# Editing a nanobody against quinol monooxygenase YgiN

The target is quinol monooxygenase YgiN from Actinomycetes.

Target sequence: MFALVVRFNLTDDDAAARFDALVADLLPQIAAHEPGTLTYAVHTVHDAPLSRLFYESYRDRDAHAEHERQPHTAHFLQAKDALLVDARVEFLTPTGSGT

Starting nanobody, numbered sequentially along the chain: QVQLQESGGGLVQPGSSLRLSCAASGFTFNLYAMHWVRQAPGKGPEWVSSIMFDGSEKNYATSVKGRFSISRDNPSKTLYLQMNSLRPEDSAVYYCARGLGLSLPERLDDLPYRGQGTQVTVSS

Backbone model:
């Protein structure tokens, strides 16, 4: 399993609204077309209204590469860049799961 | 609005070294894998090297392995290629390319964004 967390920090309330609209378009496409994407979960962050936290897990590195090749992913990645102050990515090694 | 500007090319003798640079703007540099691609006259493009978004993994074409070194500096949004022991067959226009995202692509088709290139000429 290949897993990561991304924290996106957005420029302002308008950027955040536009980012959330992009995510709303993205999520159904992931669900419909990416059997190798095991979890793709998007969160707001308490006391940080301009932040979004993504938890992502994939069957393996190849499944993550396939996610990045999807047209819906390419559109999201291209459109989000103008909306960000910055982002932080952390790759994760699973150590266990209660579910 | 992806902008990539290569520099550091030139005319050198065999066995020389050159360091190529690529200045990036218009995207969140630290979220993308980066690549070097080269094209000699009358030939198709050839993948040279790739580096992960965080620099944790680097790959090289067999023809350059052991002679070339890719690196990146995310704070300055700059990609580098150190080219040592240059040969006449390394003569080409070298292009910096942005990947699709975090992962290293398997194909040249996955590299839609390239700069204008910098000429490297190795002549005896």
């Amino acid at each position: 399993m290949f897993a990561l967390v991304v924290r996106f920090n957005l420029t302002d309330d308008d950027a955040a609204a536009r980012f959330d609209a992009l995510v709303a378009d993205l999520l159904p496409q992931i669900a419909a077309h990416e059997p190798g994407t095991l979890t793709y979960a998007v969160h707001t962050v308490h006391d940080a209204p301009l932040s979004r936290l993504f938890y992502e897990s994939y069957r393996d590195r190849d499944a993550h590469a396939e996610h990045e090749r999807q047209p819906h992913t390419a559109h999201f990645l291209q459109a989000k860049d103008a909306l960000l102050v910055d982002a932080r990515v952390e790759f994760l090694t699973p150590t266990g799961s209660g579910t | 609005q992806v902008q990539l500007q290569e520099s550091g090319g030139g005319l050198v003798q065999p066995g020389s070294s050159l360091r190529l640079s690529c200045a990036a703007s218009g995207f969140t540099f630290n979220l993308y894998a980066m690549h070097w691609v080269r094209q000699a006259p009358g030939k198709g493009p050839e993948w040279v090297s790739s580096i992960m978004f965080d620099g944790s993994e680097k790959n090289y074409a067999t023809s350059v392995k052991g002679r070339f070194s890719i690196s990146r500096d995310n704070p300055s949004k700059t990609l580098y290629l150190q080219m040592n022991s240059l040969r006449p067959e390394d003569s080409a226009v070298y292009y910096c390319a942005r990947g699709l995202g975090l992962s290293l692509p398997e194909r040249l088709d996955d590299l839609p964004y390239r700069g204008q290139g910098t000429q490297v000429t190795v002549s005896s």

All structures and binding effects described here are computed, not measured.

## Mutant 1: Arg98His, Glu106Gly, Asp110Asn

Under these edits, predicted affinity holds steady. Binder positions 106 and 110 give up their salt bridges to target Arg69, while the pose shifts and binder Thr28 finds the backbone of target Ala87, perhaps in compensation. The parent sequence, meaning the best design so far, changes only upon improvement, so it remains the starting design.

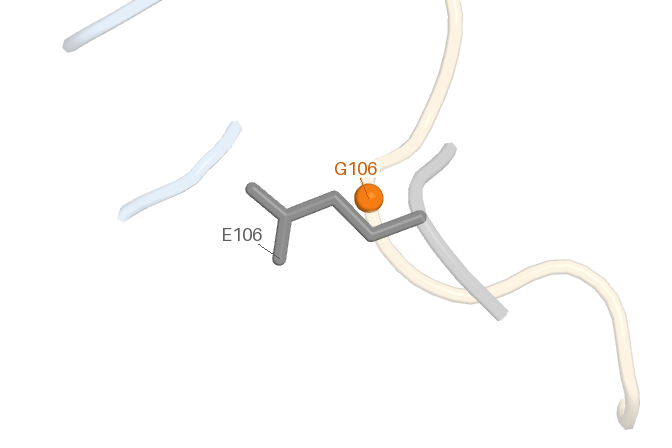
Glu106Gly with the old binder laid onto the new pose, the old side chain gray and the new residue orange; target residues, otherwise blue, are too distant to draw. Each close-up shows one of several predicted models, with close polar atoms joined by dashes; the discussion ignores those that don't recur across predictions.

## Mutant 2: Phe27Val, Leu100Met, Gly101Lys, Glu106Tyr

With these edits, the binder is predicted to grip the target far worse. In the parent sequence, Leu100 rests against target Glu68 and Arg69, and Glu106 pairs with that arginine. The mutant cannot be placed reliably, so its new contacts are unknown.

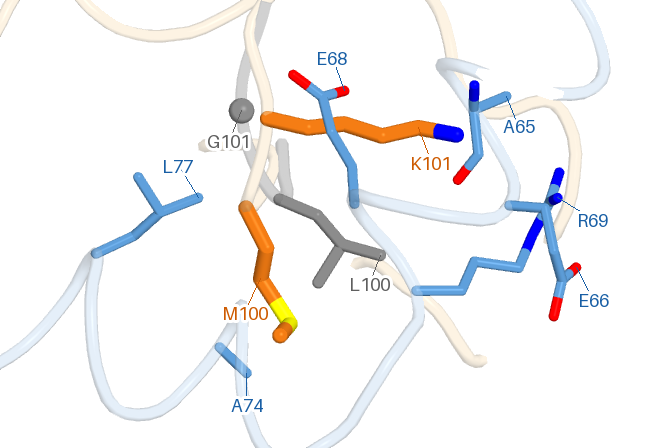
Leu100Met and Gly101Lys laid onto the earlier pose, near target Glu68, Arg69 and Leu77.

## Mutant 3: Met52Leu, Pro105Glu

This pair's status: predicted affinity improves over the parent sequence. Binder Leu52 keeps methionine's hydrophobic contact with target Phe91. In CDR3, Glu105 forms a salt bridge to target Arg69 where proline had no lasting contact, although binder Ser103 loses its hydrogen bond to target His64. The new charge pair is a plausible cause, but neither edit is tested alone. Both carry forward.

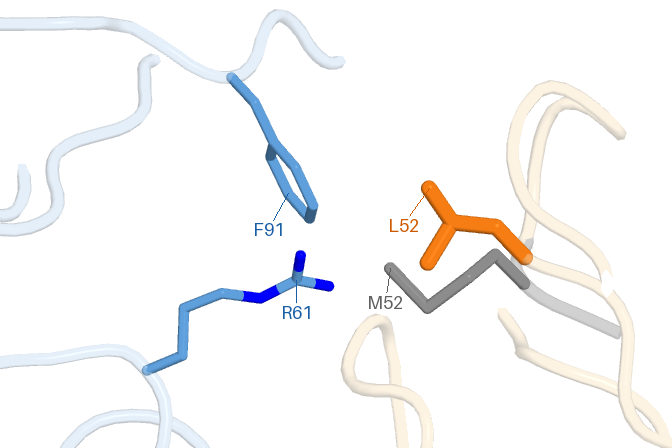
Met52Leu beside target Arg61 and Phe91.

## Mutant 4: Leu100Tyr, Gly101Gln, Leu102Phe, Arg107Tyr

The binder bearing these edits is expected to engage the target far less tightly than the parent sequence does. Binder Leu100 originally lies against target Arg69, and binder Leu102 against target His64, Val89 and Phe91. Rigid aromatic rings may not fit these spaces, though no dependable pose emerges to show it.

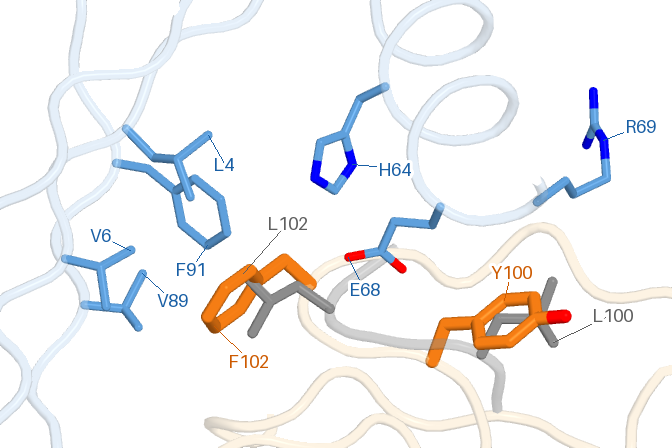
Leu102Phe and Leu100Tyr among target His64, Arg69, Val89 and Phe91.

## Mutant 5: Phe27Asn, Thr28Tyr, Leu31Thr, Phe53Leu

These edits seem, by prediction, strongly unfavorable to binding. Binder residue 28 trades a hydrogen bond with target Asp81 for bonds to the backbone of target Leu84 and Val85. The smaller Thr31 and Leu53 keep their predecessors' partners, but binder Leu100 and Leu102 lose contact with target Arg69 and Phe91, respectively. Losses elsewhere may outweigh a local gain.

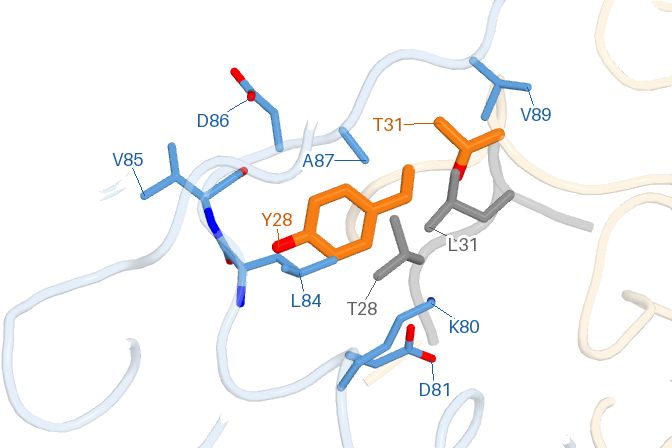
Thr28Tyr and Leu31Thr near target Asp81, Leu84, Val85 and Ala87.

## Mutant 6: Thr28Arg, Gly101Tyr, Pro112Lys

In this variant, computed affinity increases relative to the parent sequence. Where binder Thr28 bonded only to target Asp81, the longer Arg28 hydrogen-bonds to the backbone of Asp81, Leu84 and Val85. Arginine's many donor groups suit the exposed carbonyls typical of a helix end.

Binder Tyr101 lays a ring against target Glu68, Leu77 and Lys80, a surface that glycine scarcely reached. Binder Lys112 makes no lasting contact, so the other two edits probably matter more. All three carry forward.

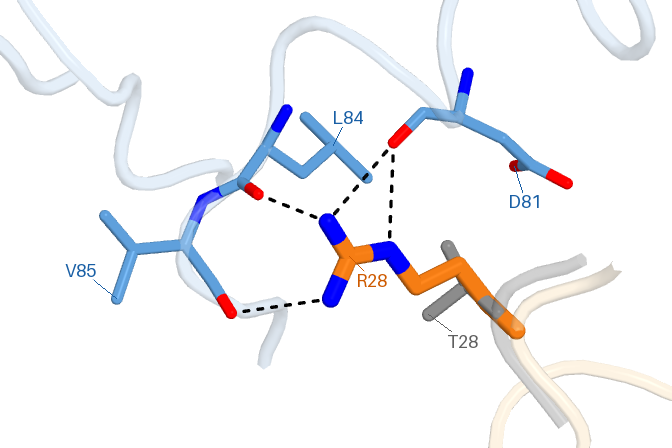
Thr28Arg beside target Asp81, Leu84 and Val85.

## Mutant 7: Phe27Lys, Arg28Lys, Tyr101Asn, Glu105Tyr

Under these edits, predicted affinity falls sharply, and the pose is uncertain. The binder loses the guanidinium of Arg28, the ring of Tyr101 and the charge of Glu105. Lysine preserves the positive charge at 28 but may not reproduce arginine's hydrogen bonds to the target backbone.

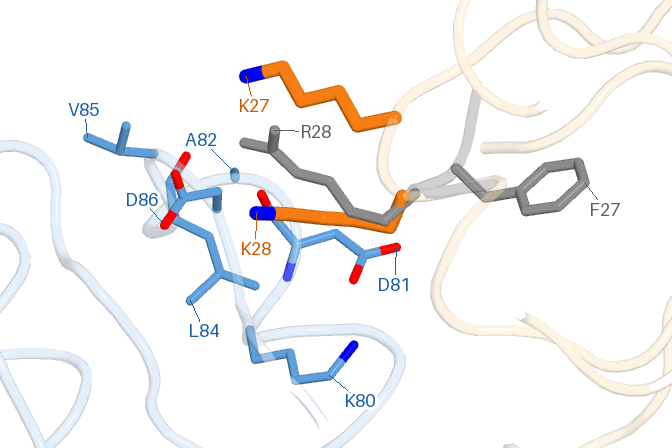
Arg28Lys and Phe27Lys laid onto the earlier pose, near target Asp81, Leu84 and Val85.

## Mutant 8: Leu52Trp, Tyr101Gly, Ser103Thr

With these edits, the modelled grip is far worse, and no trustworthy pose results. Glycine removes the binder ring that covered target Leu77 and Lys80, while tryptophan may crowd target Phe91. The effect of threonine, replacing a serine beside target Ala65, cannot be separated from these.

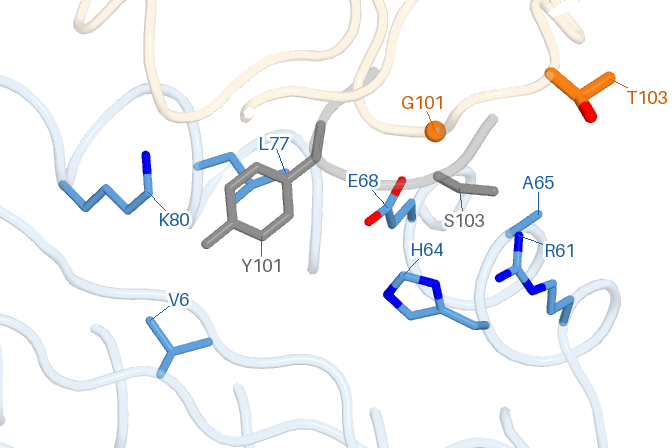
Tyr101Gly and Ser103Thr laid onto the earlier pose, near target Ala65, Glu68, Leu77 and Lys80.

## Mutant 9: Leu100Phe, Asp110Glu, Tyr113Trp

This trio's status: predicted affinity is greatly diminished versus the parent sequence. Binder Leu100 and Asp110 both lean on target Arg69 before the edits, and binder Tyr113 grazes target Gln78. Each replacement keeps its broad chemistry but adds bulk, suggesting limited room, although the new contacts are unresolved.

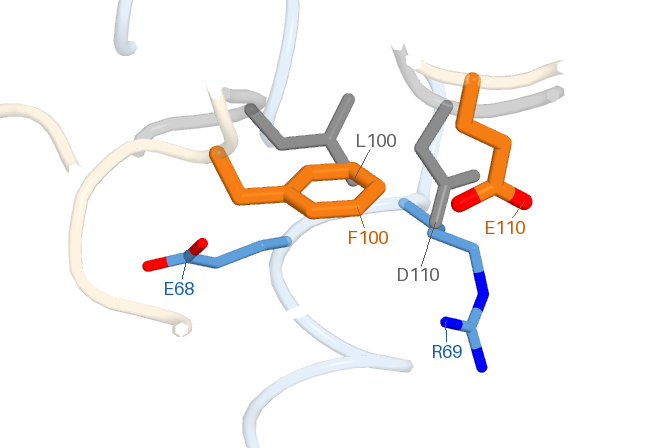
Leu100Phe and Asp110Glu beside target Glu68 and Arg69.

## Mutant 10: Asn30Asp, Ser103Thr, Glu106Phe, Leu111Phe

The binder bearing these edits is predicted to engage the target more tightly than the parent sequence does. Thr103 keeps serine's contact with target Ala65 and its backbone hydrogen bond to target Glu68, and now also packs against that glutamate. Replacing binder Glu106 removes a negative charge near Glu68, probably easing repulsion.

Binder positions 30 and 111 have no lasting target contact before or after. Elsewhere, binder Leu31 moves onto target Asp81 and Leu84, and binder Tyr32 regains a hydrogen bond to Asp81. All four edits carry forward.

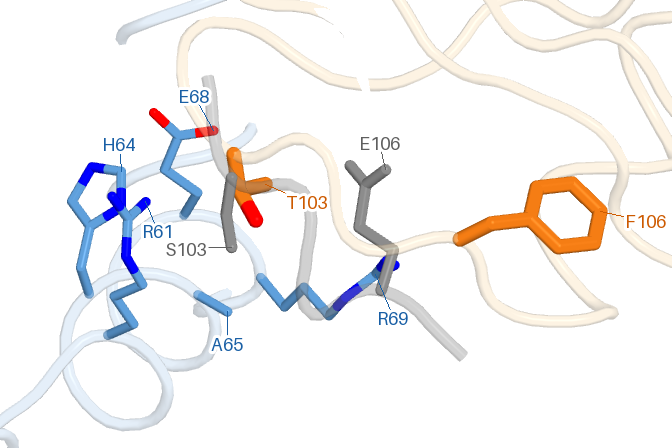
Ser103Thr and Glu106Phe near target Ala65, Glu68 and Arg69.

## Mutant 11: Arg28Thr, Tyr101Gly

These reversions appear strongly unfavorable to predicted binding. Binder Thr28 bonds to target Asp81 but no longer reaches the backbone of Leu84 and Val85. Binder Gly101 forfeits the packing against target Phe8, Leu77 and Lys80. Since Lys112 stays in the binder, this supports the importance of Arg28 and Tyr101 as a pair, without dividing the credit.

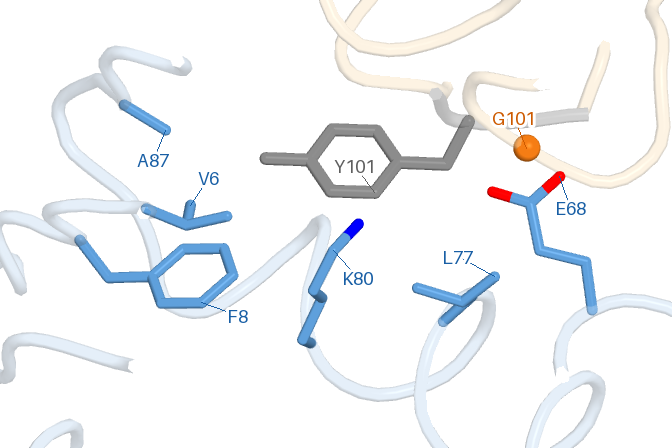
Tyr101Gly among target Phe8, Glu68, Leu77 and Lys80.

## Mutant 12: Glu57Leu, Leu100Tyr, Leu102Val

In this variant, computed affinity decreases greatly, and placement is unreliable. In the parent sequence, Glu57 meets target Phe91, Leu100 meets target Glu68 and Arg69, and Leu102 reaches target Leu4 and Val89. Tyrosine may be too bulky at 100, or valine too short at 102.

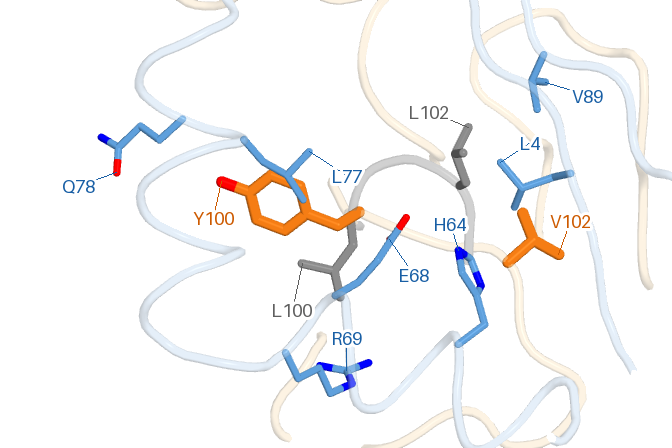
Leu100Tyr and Leu102Val laid onto the earlier pose, near target Leu4, Glu68, Arg69 and Val89.

## Mutant 13: Arg28Ser, Tyr101Lys

Under this pair, expected affinity drops steeply, leaving no credible pose. Serine is probably too short to match the hydrogen bonds of binder Arg28. Lysine would bring a charge toward the nonpolar target Phe8 and Leu77, without tyrosine's flat packing face.

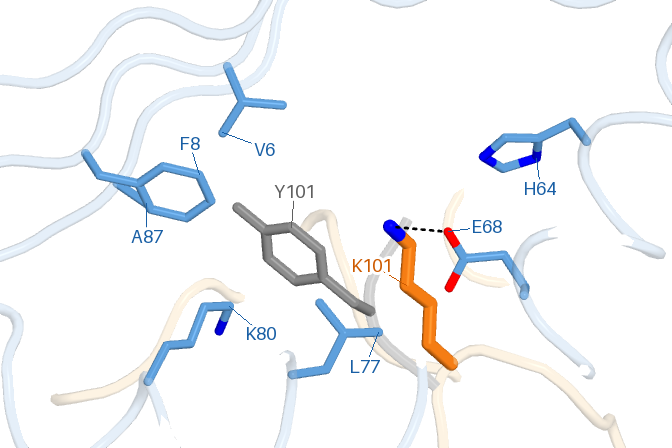
Tyr101Lys among target Phe8, Glu68, Leu77 and Lys80.

## Mutant 14: Arg28Tyr, Tyr101Ser, Leu102Arg, Arg107Lys

With these edits, the binder is predicted to hold the target far more weakly. Besides altering Arg28 and Tyr101, they put a charge where binder Leu102 met target Leu4 and Val89, and replace binder Arg107, which formed a salt bridge to target Glu66. Any of these could contribute, and the pose is too uncertain to say which.

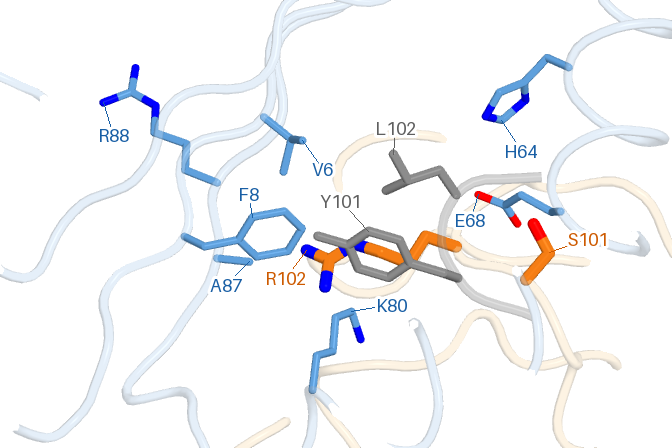
Leu102Arg and Tyr101Ser laid onto the earlier pose, near target Val6, Phe8, His64 and Glu68.

## Mutant 15: Arg28Thr, Tyr101Gly, Thr103Ser

The status of these reversions: modelled affinity is far below that of the parent sequence. The pose shifts, moving binder Thr28 onto target Ala87, and binder Gly101 only brushes target Glu68. Binder Ser103 gains a hydrogen bond to Glu68, which apparently cannot make up for losing the arginine and tyrosine.

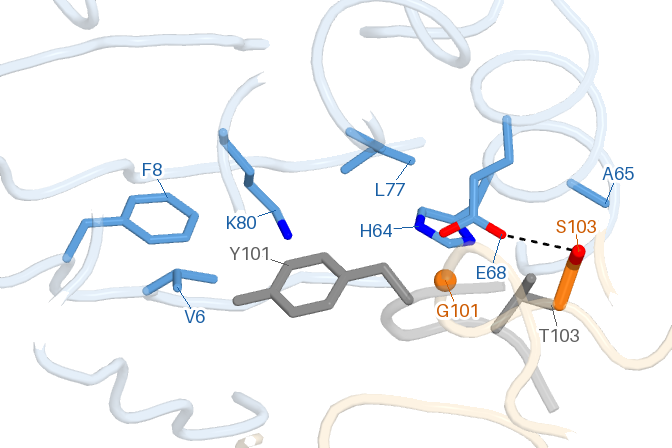
Thr103Ser and Tyr101Gly near target Phe8, Ala65, Glu68 and Leu77.

## Mutant 16: Leu52Lys, Asp110Lys

The binder bearing these lysines is expected to engage the target far less tightly. One replaces a hydrophobic partner of target Phe91, and the other reverses the charge that paired with target Arg69. Poorer packing and repulsion are reasonable inferences, though no reliable pose confirms them.

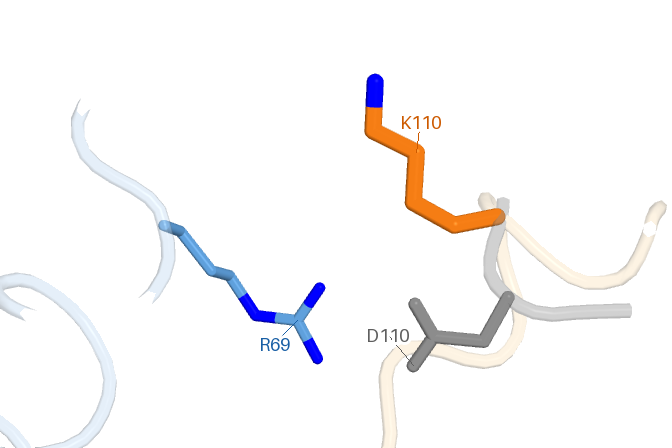
Asp110Lys laid onto the earlier pose, beside target Arg69.

## Mutant 17: Tyr101Lys, Leu102Lys

Placed in the parent sequence, these edits look highly unfavorable to predicted binding, and the contacts are unresolved. The original side chains together cover target Leu4, Phe8, Leu77 and Val89. Burying charged amines against this nonpolar surface is probably costly, because they must shed water.

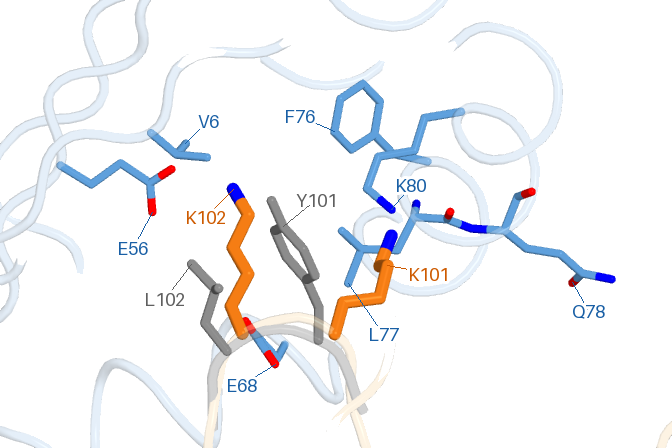
Tyr101Lys and Leu102Lys laid onto the earlier pose, near target Val6, Glu68, Leu77 and Lys80.

## Mutant 18: Asp30Ser, Leu31Gly, Tyr32Phe, Leu52Asn

In this variant, computed affinity decreases sharply relative to the parent sequence. Binder Gly31 loses the packing against target Asp81 and Leu84, and binder Phe32, lacking a hydroxyl, no longer bonds to Asp81. Binder Asn52 hardly reaches target Phe91. The unedited binder Arg28 also releases target Leu84 and Val85, suggesting that its CDR1 neighbors help position it.

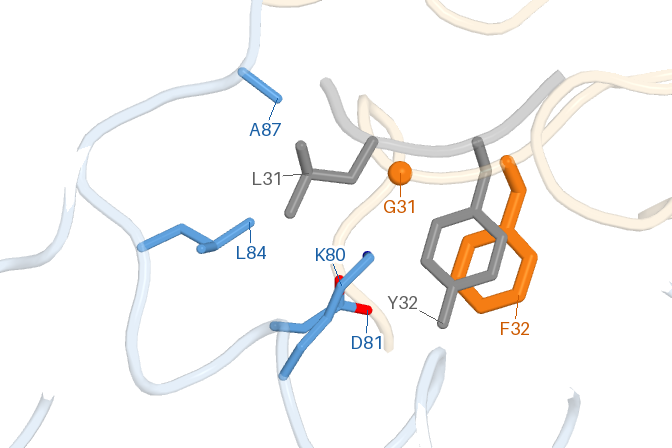
Leu31Gly and Tyr32Phe near target Lys80, Asp81, Leu84 and Ala87.

## The final design

The best design is mutant 10, predicted to bind far better than the start. It carries Thr28Arg, Asn30Asp, Met52Leu, Gly101Tyr, Ser103Thr, Pro105Glu, Glu106Phe, Leu111Phe and Pro112Lys.

Final sequence: QVQLQESGGGLVQPGSSLRLSCAASGFRFDLYAMHWVRQAPGKGPEWVSSILFDGSEKNYATSVKGRFSISRDNPSKTLYLQMNSLRPEDSAVYYCARGLYLTLEFRLDDFKYRGQGTQVTVSS

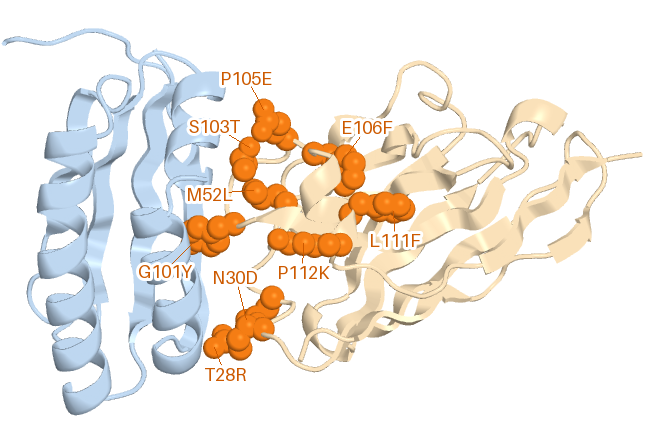
The final complex, with the target pale blue, the binder pale orange and side chains that differ from the start as orange spheres.

## What this target wants from a binder

Because the edits come in groups, each positional preference is an inference. In the binder's CDR1, the predictions favor a long hydrogen-bond donor, Arg28, with Leu31 and Tyr32 around target Asp81 and Leu84. In CDR2, they favor hydrophobic Leu52 and Phe53 against the target strand bearing Ala87, Val89 and Phe91.

In CDR3, they favor aromatic Tyr101 against target Phe8, Leu77 and Lys80, flanked by leucines at 100 and 102, with a small residue such as threonine at 103. The backbone of binder residues 101 to 103 holds target Glu68. Acidic binder residues at 105 and 110 complement target Arg69, although mutant 1 tolerates a neutral 110 in a shifted pose, and binder Arg107 pairs with target Glu66.

The predictions disfavor binders that shrink both 28 and 101, strip down 31 and 32, put aromatic bulk at 100, or place positive charge at 52, 101, 102 or 110.